# Reading a nanobody interface on a colicin D immunity domain protein

The target is a betaproteobacterial protein containing a colicin D immunity protein domain. The site in question is a mostly helical surface with a loop along one edge, where many acidic side chains sit among several phenylalanines.

Target sequence: MSNAAVEYGLLLKKFLDGAISVDEFRVTYFDRFKNEGRLNEPLFNLLDELFGDVDSFTTDQELLDENPEFYLDEKGLREKVQNVANRLSVLIYFENSK

Starting nanobody (VHH, 120 residues): QGQLVESGGGLVQPGGSLRLSCADAGSIDIVNIMGWYRQAPGKERELVARITYAGHALYADFVKGRFTISRDNAKSTLYLQMNSLKPEDTAMYYCAKLEWLDGGEREWYWGQGTRVTVSA

This is the structural model for those sequences.
């Protein structure tokens, strides 16, 4: 089924709405994305970007202090996820408009 | 899992350039995150740059636009273009791949390193 974009949208919304924790989100996102088979290229590129952002999340304050342009705290991660959710909604809209 | 083999290190004058390569020979798996780390004598290993499978790169602050990470997924090869080299860049440079296992576990794989010396 080619509903992958909608399913990721629902996952991102659960996290943004606080229905799942950061840890639950990270594990679920990593497991789903690394096991993906075939995604269209625009969707894959967007989710690959987010994969990198989720990997940059840390609770280690020394890492956050030493490399603030690389590492994300929870606020930074939520900002990245919100951005991706917005862009994902645009991809879903244009796919449904065809 | 493949073995990571770095190459391209050497002795260069300040302001010079080097291009490091890292082959992930024998691997057929998709590697979501690859990166370069370095370790200078007497210091801890530190992040230089990382890149996702589709090419989304991030750099440590000290890089300041001097280095460029890239990857060629068809050849399973990671690169680091190092320009405007400084004596402070002298270090052993390590290729790394980070794999996420089911359930959120991380597994790190490292190469043996290639030496970069920046000296007049």
């Amino acid at each position: 089924m080619s509903n992958a974009a909608v399913e990721y949208g629902l996952l991102l919304k659960k996290f943004l709405d606080g229905a799942i924790s950061v840890d639950e989100f990270r594990v679920t996102y990593f497991d789903r994305f690394k096991n993906e088979g075939r995604l269209n290229e625009p969707l894959f590129n967007l989710l690959d970007e987010l994969f990198g952002d989720v990997d940059s999340f840390t609770t280690d304050q020394e890492l956050l202090d030493e490399n603030p342009e690389f590492y994300l705290d929870e606020k930074g991660l939520r900002e990245k996820v919100q951005n991706v959710a917005n862009r994902l909604s645009v991809l879903i809209y244009f796919e449904n408009s065809k | 899992q493949g073995q990571l083999v770095e190459s391209g290190g050497g002795l260069v004058q300040p302001g010079g350039s080097l291009r490091l390569s890292c082959a992930d020979a024998g691997s057929i798996d998709i590697v979501n995150i690859m990166g370069w780390y370095r370790q200078a004598p007497g210091k801890e290993r530190e992040l230089v740059a990382r890149i996702t499978y589709a090419g989304h790169a991030l750099y440590a602050d000290f890089v300041k636009g001097r280095f460029t990470i890239s990857r060629d997924n068809a050849k399973s090869t990671l690169y680091l273009q190092m320009n405007s080299l400084k004596p402070e860049d002298t270090a052993m440079y390590y290729c790394a791949k980070l794999e996420w296992l089911d359930g959120g576990e991380r597994e790190w794989y490292w190469g043996q390193g290639t030496r970069v010396t920046v000296s007049a």

Every structure and outcome here is a computer prediction, and none has been measured. Numbering is sequential along each chain, with no antibody scheme applied. Each mutant is made from the current lead, meaning the best design so far, and compared with it.

## CDR2 and the target's Asp48

The first mutant is T52N. The binder's Thr52, in CDR2, hydrogen-bonds to the target's Asp48. The predicted effect on affinity is strongly detrimental, so the starting design stays. No reliable pose emerges, which leaves no new contacts to inspect. Asparagine can form hydrogen bonds too, but its amide probably cannot reproduce the position of the threonine hydroxyl.

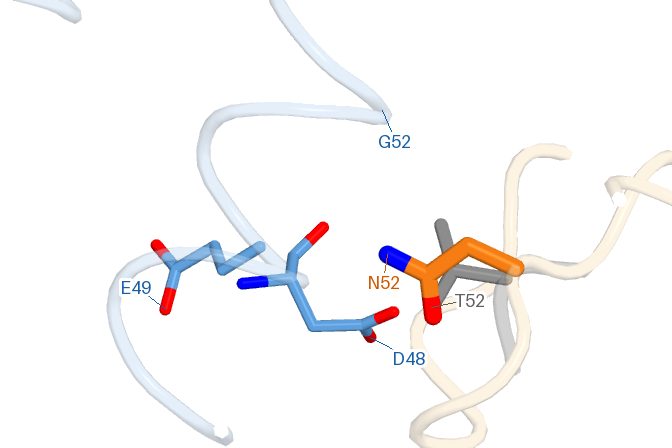
T52N laid onto the earlier pose, with the old side chain gray, the new one orange, and target residues Asp48, Glu49 and Gly52 blue. Here and below, any dashes link polar atoms that lie close in one sampled model; the text goes by what most predictions agree on, which may be fewer bonds.

T52H/L101Q/G104Y changes the same threonine and two CDR3 residues: Leu101, which grazes the target's Asp31 and Lys34, and Gly104, which grazes its Val27 and Asp31. Relative to the current lead, the mutant is predicted to strongly disfavor complex formation. It cannot be placed on the target with confidence. Losing Thr52 is a plausible cause, though either CDR3 swap could contribute.

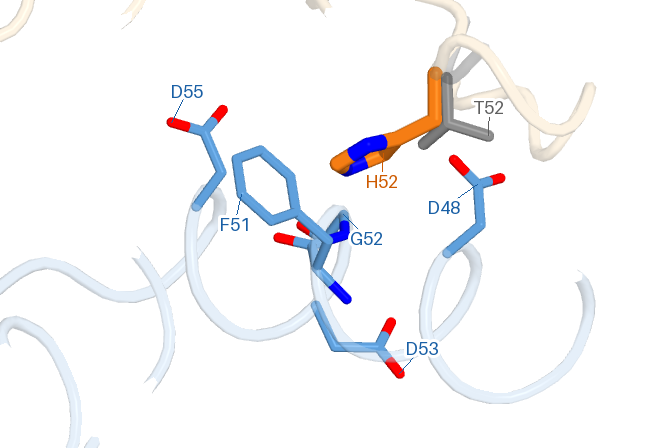
T52H laid onto the earlier pose, near the target's Asp48, Phe51, Gly52, Asp53 and Asp55.

## Around the target's Asp55 and Phe70

W100Y replaces a CDR3 tryptophan that rests against the target's Phe30, Phe51 and Asp55. Placed in the current lead, it shifts predicted binding favorably and is carried forward. Tyr100 keeps that packing and adds a hydrogen bond to Asp55. Tyrosine likely suits this mixed patch because it offers a ring to the phenylalanines and a hydroxyl to the carboxylate.

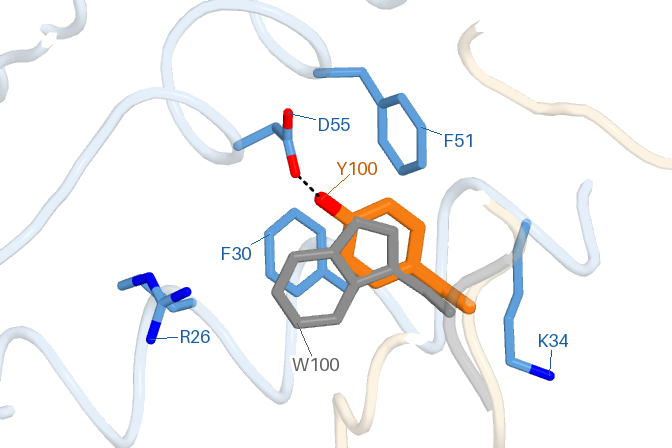
W100Y among the target's Arg26, Phe30, Lys34, Phe51 and Asp55.

L58K changes a CDR2 leucine lying against Phe70 in the target's loop. The expected effect on affinity is beneficial, and this mutant becomes the current lead. Lys58 still touches Phe70, and it adds a salt bridge to the target's Asp53 and a hydrogen bond to its Ser56. The binder's Arg50 meanwhile lets go of the target's Gly52. Lysine's carbon chain appears to cover the leucine's job while its charged tip reaches polar partners.

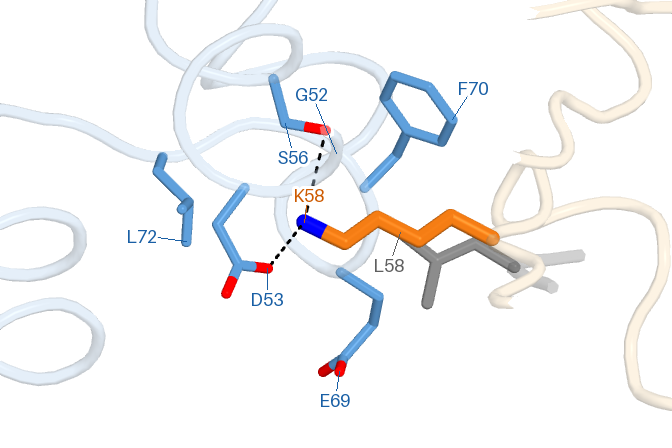
L58K with target residues including Asp53, Ser56 and Phe70.

I33R/R50M/D102T involves all three CDRs. In the current lead, Ile33 contacts the target's Phe51 and Asp55, Arg50 pairs with Asp55 and leans on Phe70, and Asp102 pairs with the target's Lys34 while sitting near its like-charged Asp31. Modelled complex formation is about unchanged, so the swaps are not kept.

Arg33 now forms a salt bridge to Asp55 and also reaches the target's Gly52, Ser56 and Phe70. Met50 retains only Phe70, and Thr102 just brushes Asp31. One arginine may be standing in for the other, although simultaneous swaps can hide offsetting gains and losses.

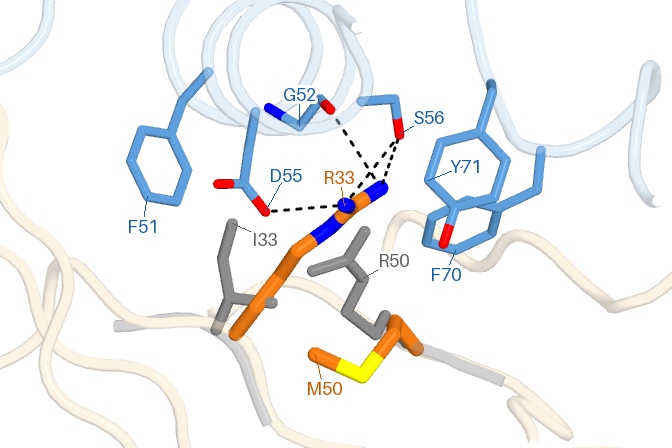
I33R and R50M beside the target's Phe51, Gly52, Asp55, Ser56, Phe70 and Tyr71.

## CDR1 and the CDR3 face

I30R alters a CDR1 isoleucine that has no lasting contact with the target. Placed in the current lead, it leaves predicted binding about where it was and is not adopted. Arg30 finds no stable partner either, which suggests that adding positive charge near an acidic target is not enough by itself.

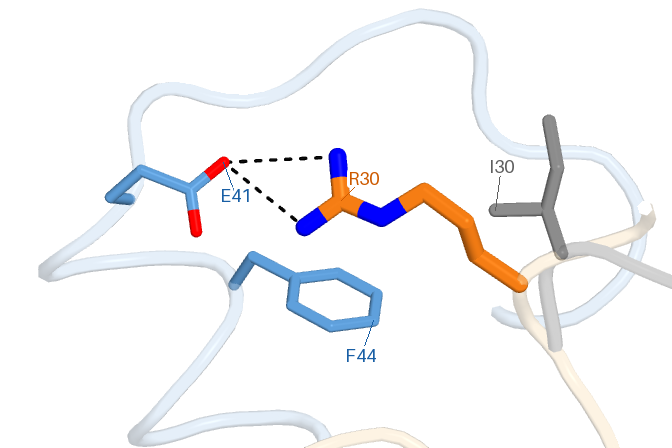
I30R with the target's Glu41 and Phe44.

R50Y/Y59F/Y100W replaces the binder's Arg50, which holds the target's Asp55 and Phe70, and its Tyr59, which skims Phe70. It also returns Tyr100, with its aromatic packing and Asp55 hydrogen bond, to tryptophan. The computed effect on affinity is severely detrimental, and no trustworthy pose results. Removing two polar partners of Asp55 together is a likely factor, but only the preference for tyrosine over tryptophan at 100 has been tested separately.

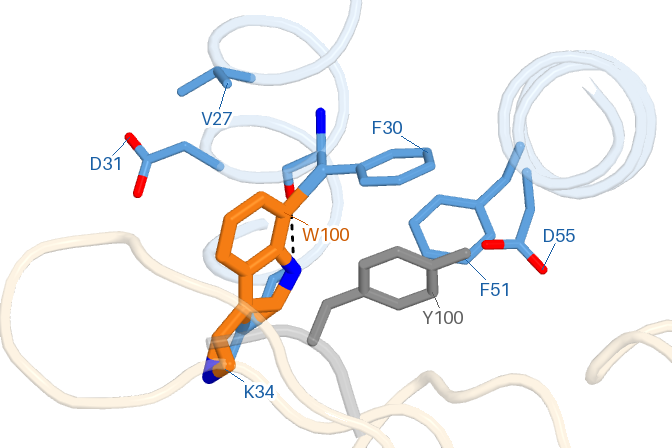
Y100W with target residues including Phe30, Lys34, Phe51 and Asp55.

D102N neutralizes the CDR3 aspartate that bridges to the target's Lys34 and lies close to its Asp31. Relative to the current lead, predicted complex formation seems unaffected, and Asp102 stays. Asn102 makes only glancing contact with the target's Asp31, Lys34 and Asn35. An attraction and a repulsion disappear together, and they may roughly cancel.

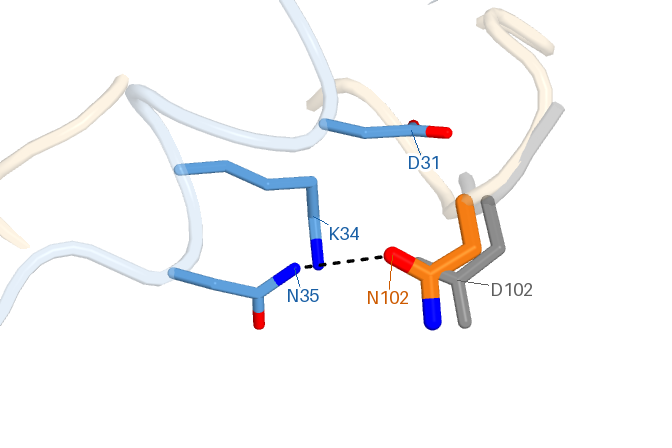
D102N near the target's Asp31, Lys34 and Asn35.

L98I reshapes a CDR3 leucine that only just reaches the target's Asp55. In the current lead, it leaves modelled binding essentially as it was and is not retained. Ile98 has no persistent target contact, so there is probably little at stake between these two isomers.

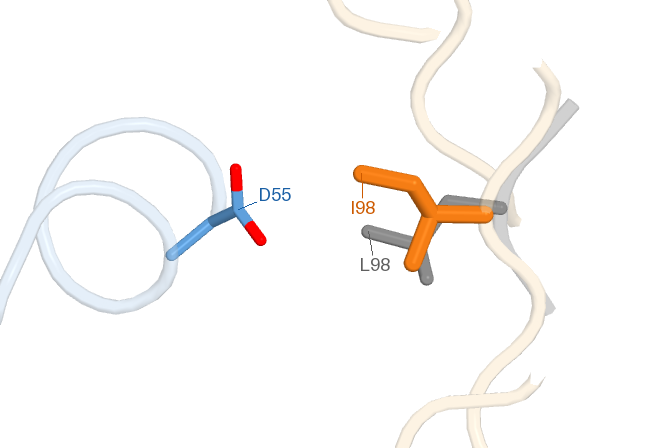
L98I and the target's Asp55.

## Across the CDR2 and CDR3 contacts

Y53I/K58A/E107Y changes binder residues with quite different roles. Tyr53 lies against the target's Phe44 and bonds through its backbone to Asp48, Lys58 engages the target's Asp53, Ser56 and Phe70, and Glu107 has no regular partner. The predicted effect on affinity is detrimental.

Ile53 preserves the tyrosine's contacts and Tyr107 remains unengaged, whereas Ala58 keeps only Phe70. Elsewhere, the binder's Arg50 loses its salt bridge to Asp55, and its His56 loses a hydrogen bond to Asp48. The missing lysine is the natural suspect, although this mutant does not isolate it.

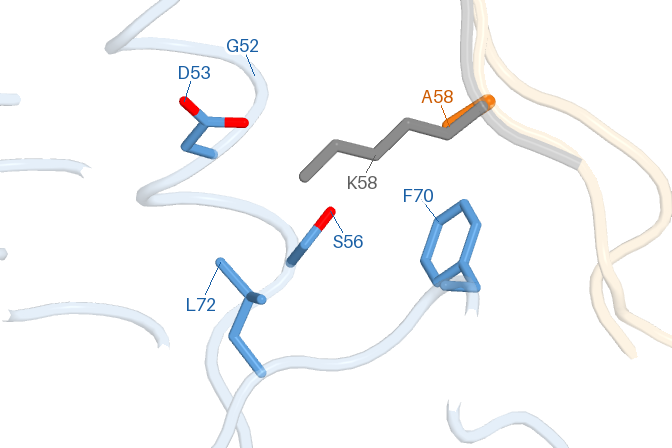
K58A with the target's Gly52, Asp53, Ser56, Phe70 and Leu72.

In I33M/H56D/Y100F, the outgoing Ile33 touches the target's Phe51 and Asp55. His56 lies along the target's Asn45, Asp48 and Glu49, hydrogen-bonding to Asp48, and Tyr100 joins the Phe30/Phe51 patch to Asp55. Relative to the current lead, this mutant is expected to heavily disfavor complex formation.

Met33 packs much as isoleucine does. Phe100 keeps the aromatic contacts but has no hydroxyl for Asp55, and Asp56 hardly meets Asp48 and Glu49. Lost hydrogen bonds and an acid facing other acids could both contribute.

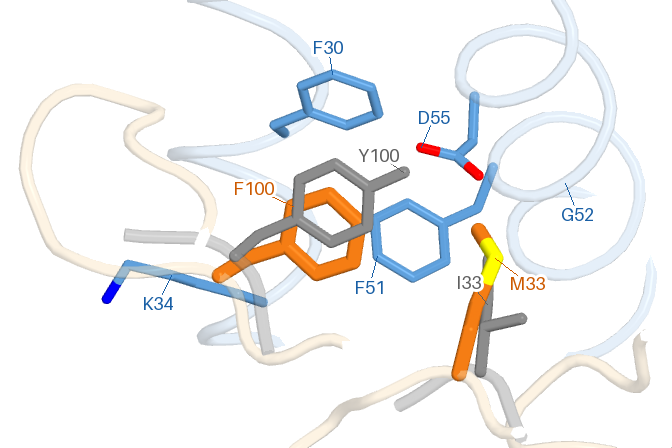
Y100F and I33M beside the target's Phe30, Lys34, Phe51, Gly52 and Asp55.

G104K puts a long side chain on a CDR3 glycine that lightly touches the target's Val27, Phe30 and Asp31. Placed in the current lead, it shifts predicted binding unfavorably. Lys104 gains packing against Val27, but its neighbors in the loop pay: Tyr100 loses packing on the target's Asp55, Arg106 loses its hydrogen bond to that residue's backbone, and Asp102 loses its salt bridge. Glycine may permit a loop shape that lysine disturbs.

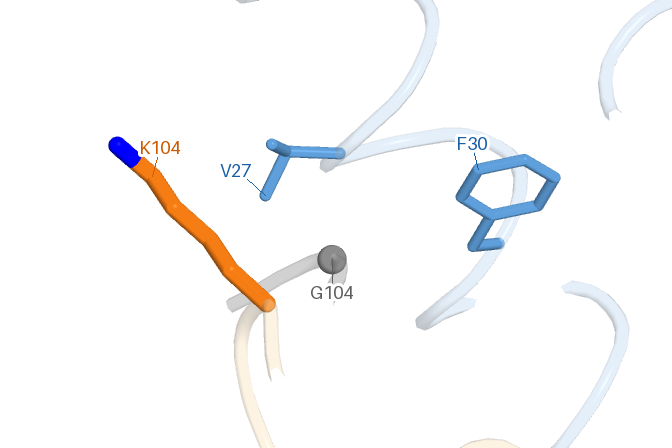
G104K next to the target's Val27 and Phe30.

K58H exchanges only the lysine that contacts the target's Asp53, Ser56 and Phe70. The expected effect on affinity is detrimental. His58 holds on to Phe70 but makes neither polar interaction, and the binder's Arg50 turns back to the target's Gly52. Histidine is shorter and mostly uncharged. Since leucine, alanine and histidine all touch Phe70, lysine's advantage probably comes from its reach and charge.

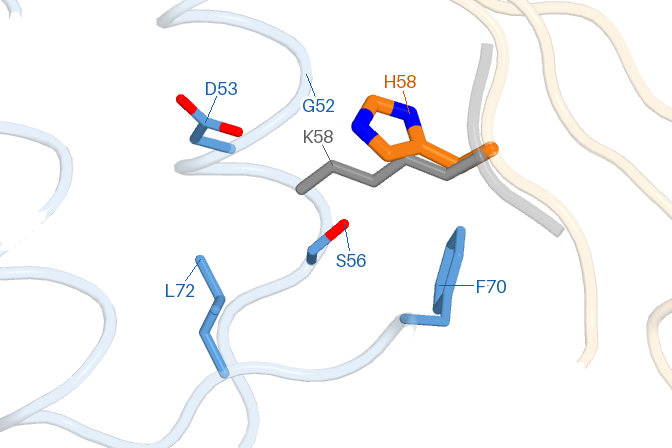
K58H with target residues including Asp53, Ser56 and Phe70.

## The target's Phe44 to Glu49 stretch and the neighboring helix

I30R/G55N/H56F combines a swap at the unengaged Ile30 with two in CDR2. Gly55 brushes the target's Asp48, while His56 hydrogen-bonds to it and also touches the target's Asn45 and Glu49. Relative to the current lead, the mutant is predicted to favor complex formation, and all three swaps are carried forward.

Arg30 now rests on the target's Phe44, a contact the binder's Val31 gives up. Asn55 has no stable partner, Phe56 lies against Glu49, and the binder's Lys58 adds packing on the target's Ser56. The contacts do not clearly explain the gain, especially with a hydrogen bond gone. I30R alone looks neutral, so the benefit may come from the CDR2 swaps or from the combination.

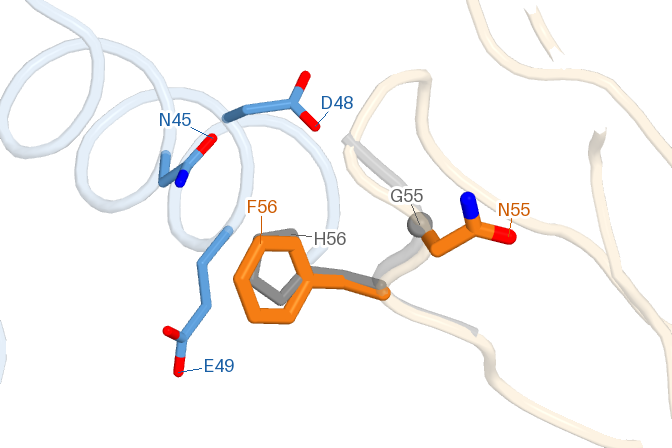
H56F and G55N facing the target's Asn45, Asp48 and Glu49.

D102T now appears alone. In this lead, Asp102 pairs with the target's Lys34, hydrogen-bonds to its Asn35 and remains near its Asp31. The swap leaves computed binding about where it was and is not kept. Thr102 only skims Asp31 and Lys34, while the binder's Tyr100 gains a backbone hydrogen bond to Lys34. As with asparagine, the aspartate seems to offer little net advantage.

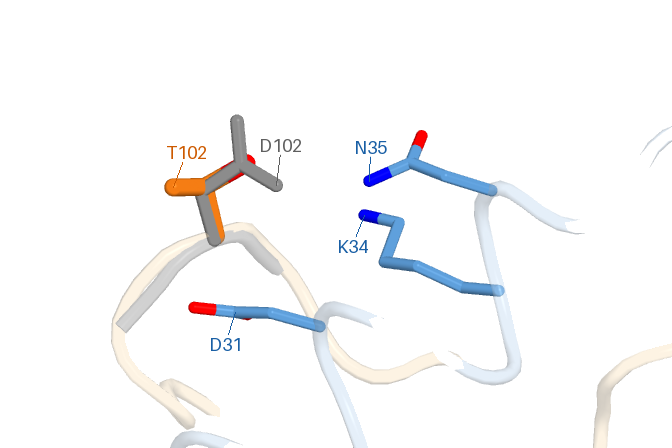
D102T near the target's Asp31, Lys34 and Asn35.

T52R puts a positive residue in place of the threonine bonded to the target's Asp48. The predicted effect on affinity is strongly detrimental, with no dependable pose. A salt bridge looks attractive on paper, but arginine may simply not fit. Every replacement tried here is larger than threonine, which is consistent with a tight space needing a short hydrogen-bond donor.

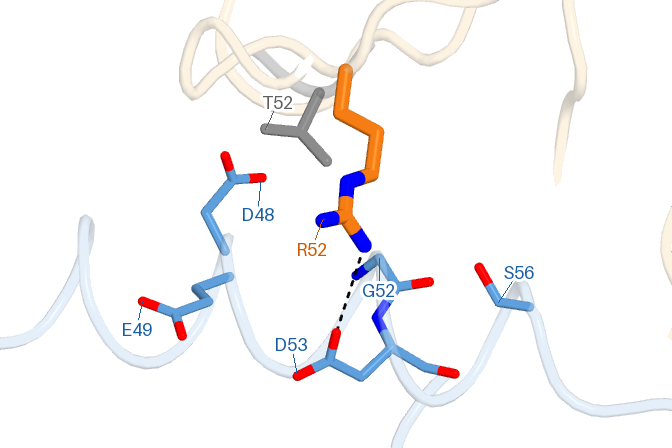
T52R laid onto the earlier pose, near the target's Asp48, Glu49, Gly52, Asp53 and Ser56.

Y53Q/A54R/Y100W changes Tyr53, which contacts the target's Phe44, and Ala54, which sits against its Asp48. Both also bond to Asp48 through their backbones. The third swap removes the tyrosine that meets the target's Phe30, Phe51 and Asp55. Relative to the current lead, the mutant is modelled to sharply disfavor complex formation.

The backbone bonds survive, and Arg54 even adds a salt bridge to the target's Glu41 and a hydrogen bond to its Asn45. However, Trp100 lacks the Asp55 hydrogen bond, and the binder's Arg30 leaves Phe44. Tryptophan likely accounts for part of the drop, though the CDR2 swaps may share the blame despite their contacts.

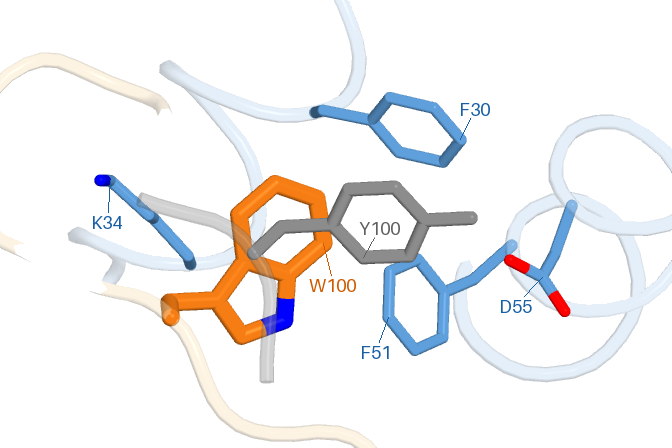
Y100W among the target's Phe30, Lys34, Phe51 and Asp55.

## The interface as a whole

The best design of the series is I30R/G55N/H56F/L58K/W100Y. Its predicted binding ranks far above that of the start, and its interface is modelled with confidence.

Final sequence: QGQLVESGGGLVQPGGSLRLSCADAGSIDRVNIMGWYRQAPGKERELVARITYANFAKYADFVKGRFTISRDNAKSTLYLQMNSLKPEDTAMYYCAKLEYLDGGEREWYWGQGTRVTVSA

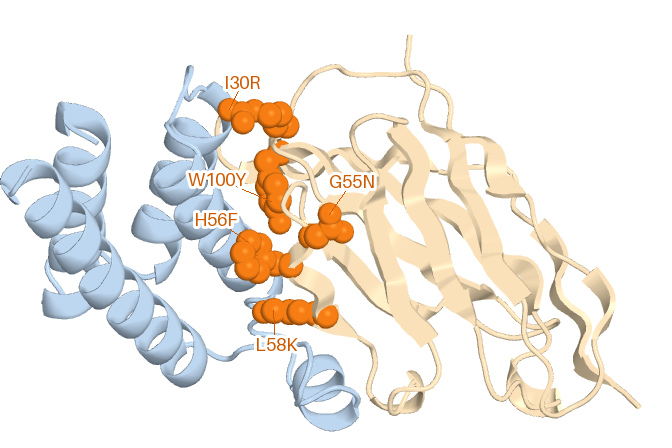
The whole final complex, with the target pale blue, the binder pale orange, and side chains that differ from the start as orange spheres.

The predictions favor a binder that gives the target's acidic residues well-placed partners while covering the nearby phenylalanines. At binder position 52 that means threonine, which holds the target's Asp48 together with the backbone of positions 53 and 54. At 58 it means lysine, spanning the target's Phe70, Asp53 and Ser56. At 100 it means tyrosine, with its ring on the target's Phe30 and Phe51 and its hydroxyl on Asp55, an acid that also pairs with the binder's Arg50 and Arg106. The binder's Arg30, Asn55 and Phe56 are favored as a set.

Binder positions 98 and 102 tolerate the swaps tried, with no predicted gain. The predictions argue against larger residues at 52, against giving up the lysine at 58 or the tyrosine at 100, and against lysine in place of Gly104. An acid at 56 and a tyrosine at 50 also deserve caution, although each appears only alongside other swaps.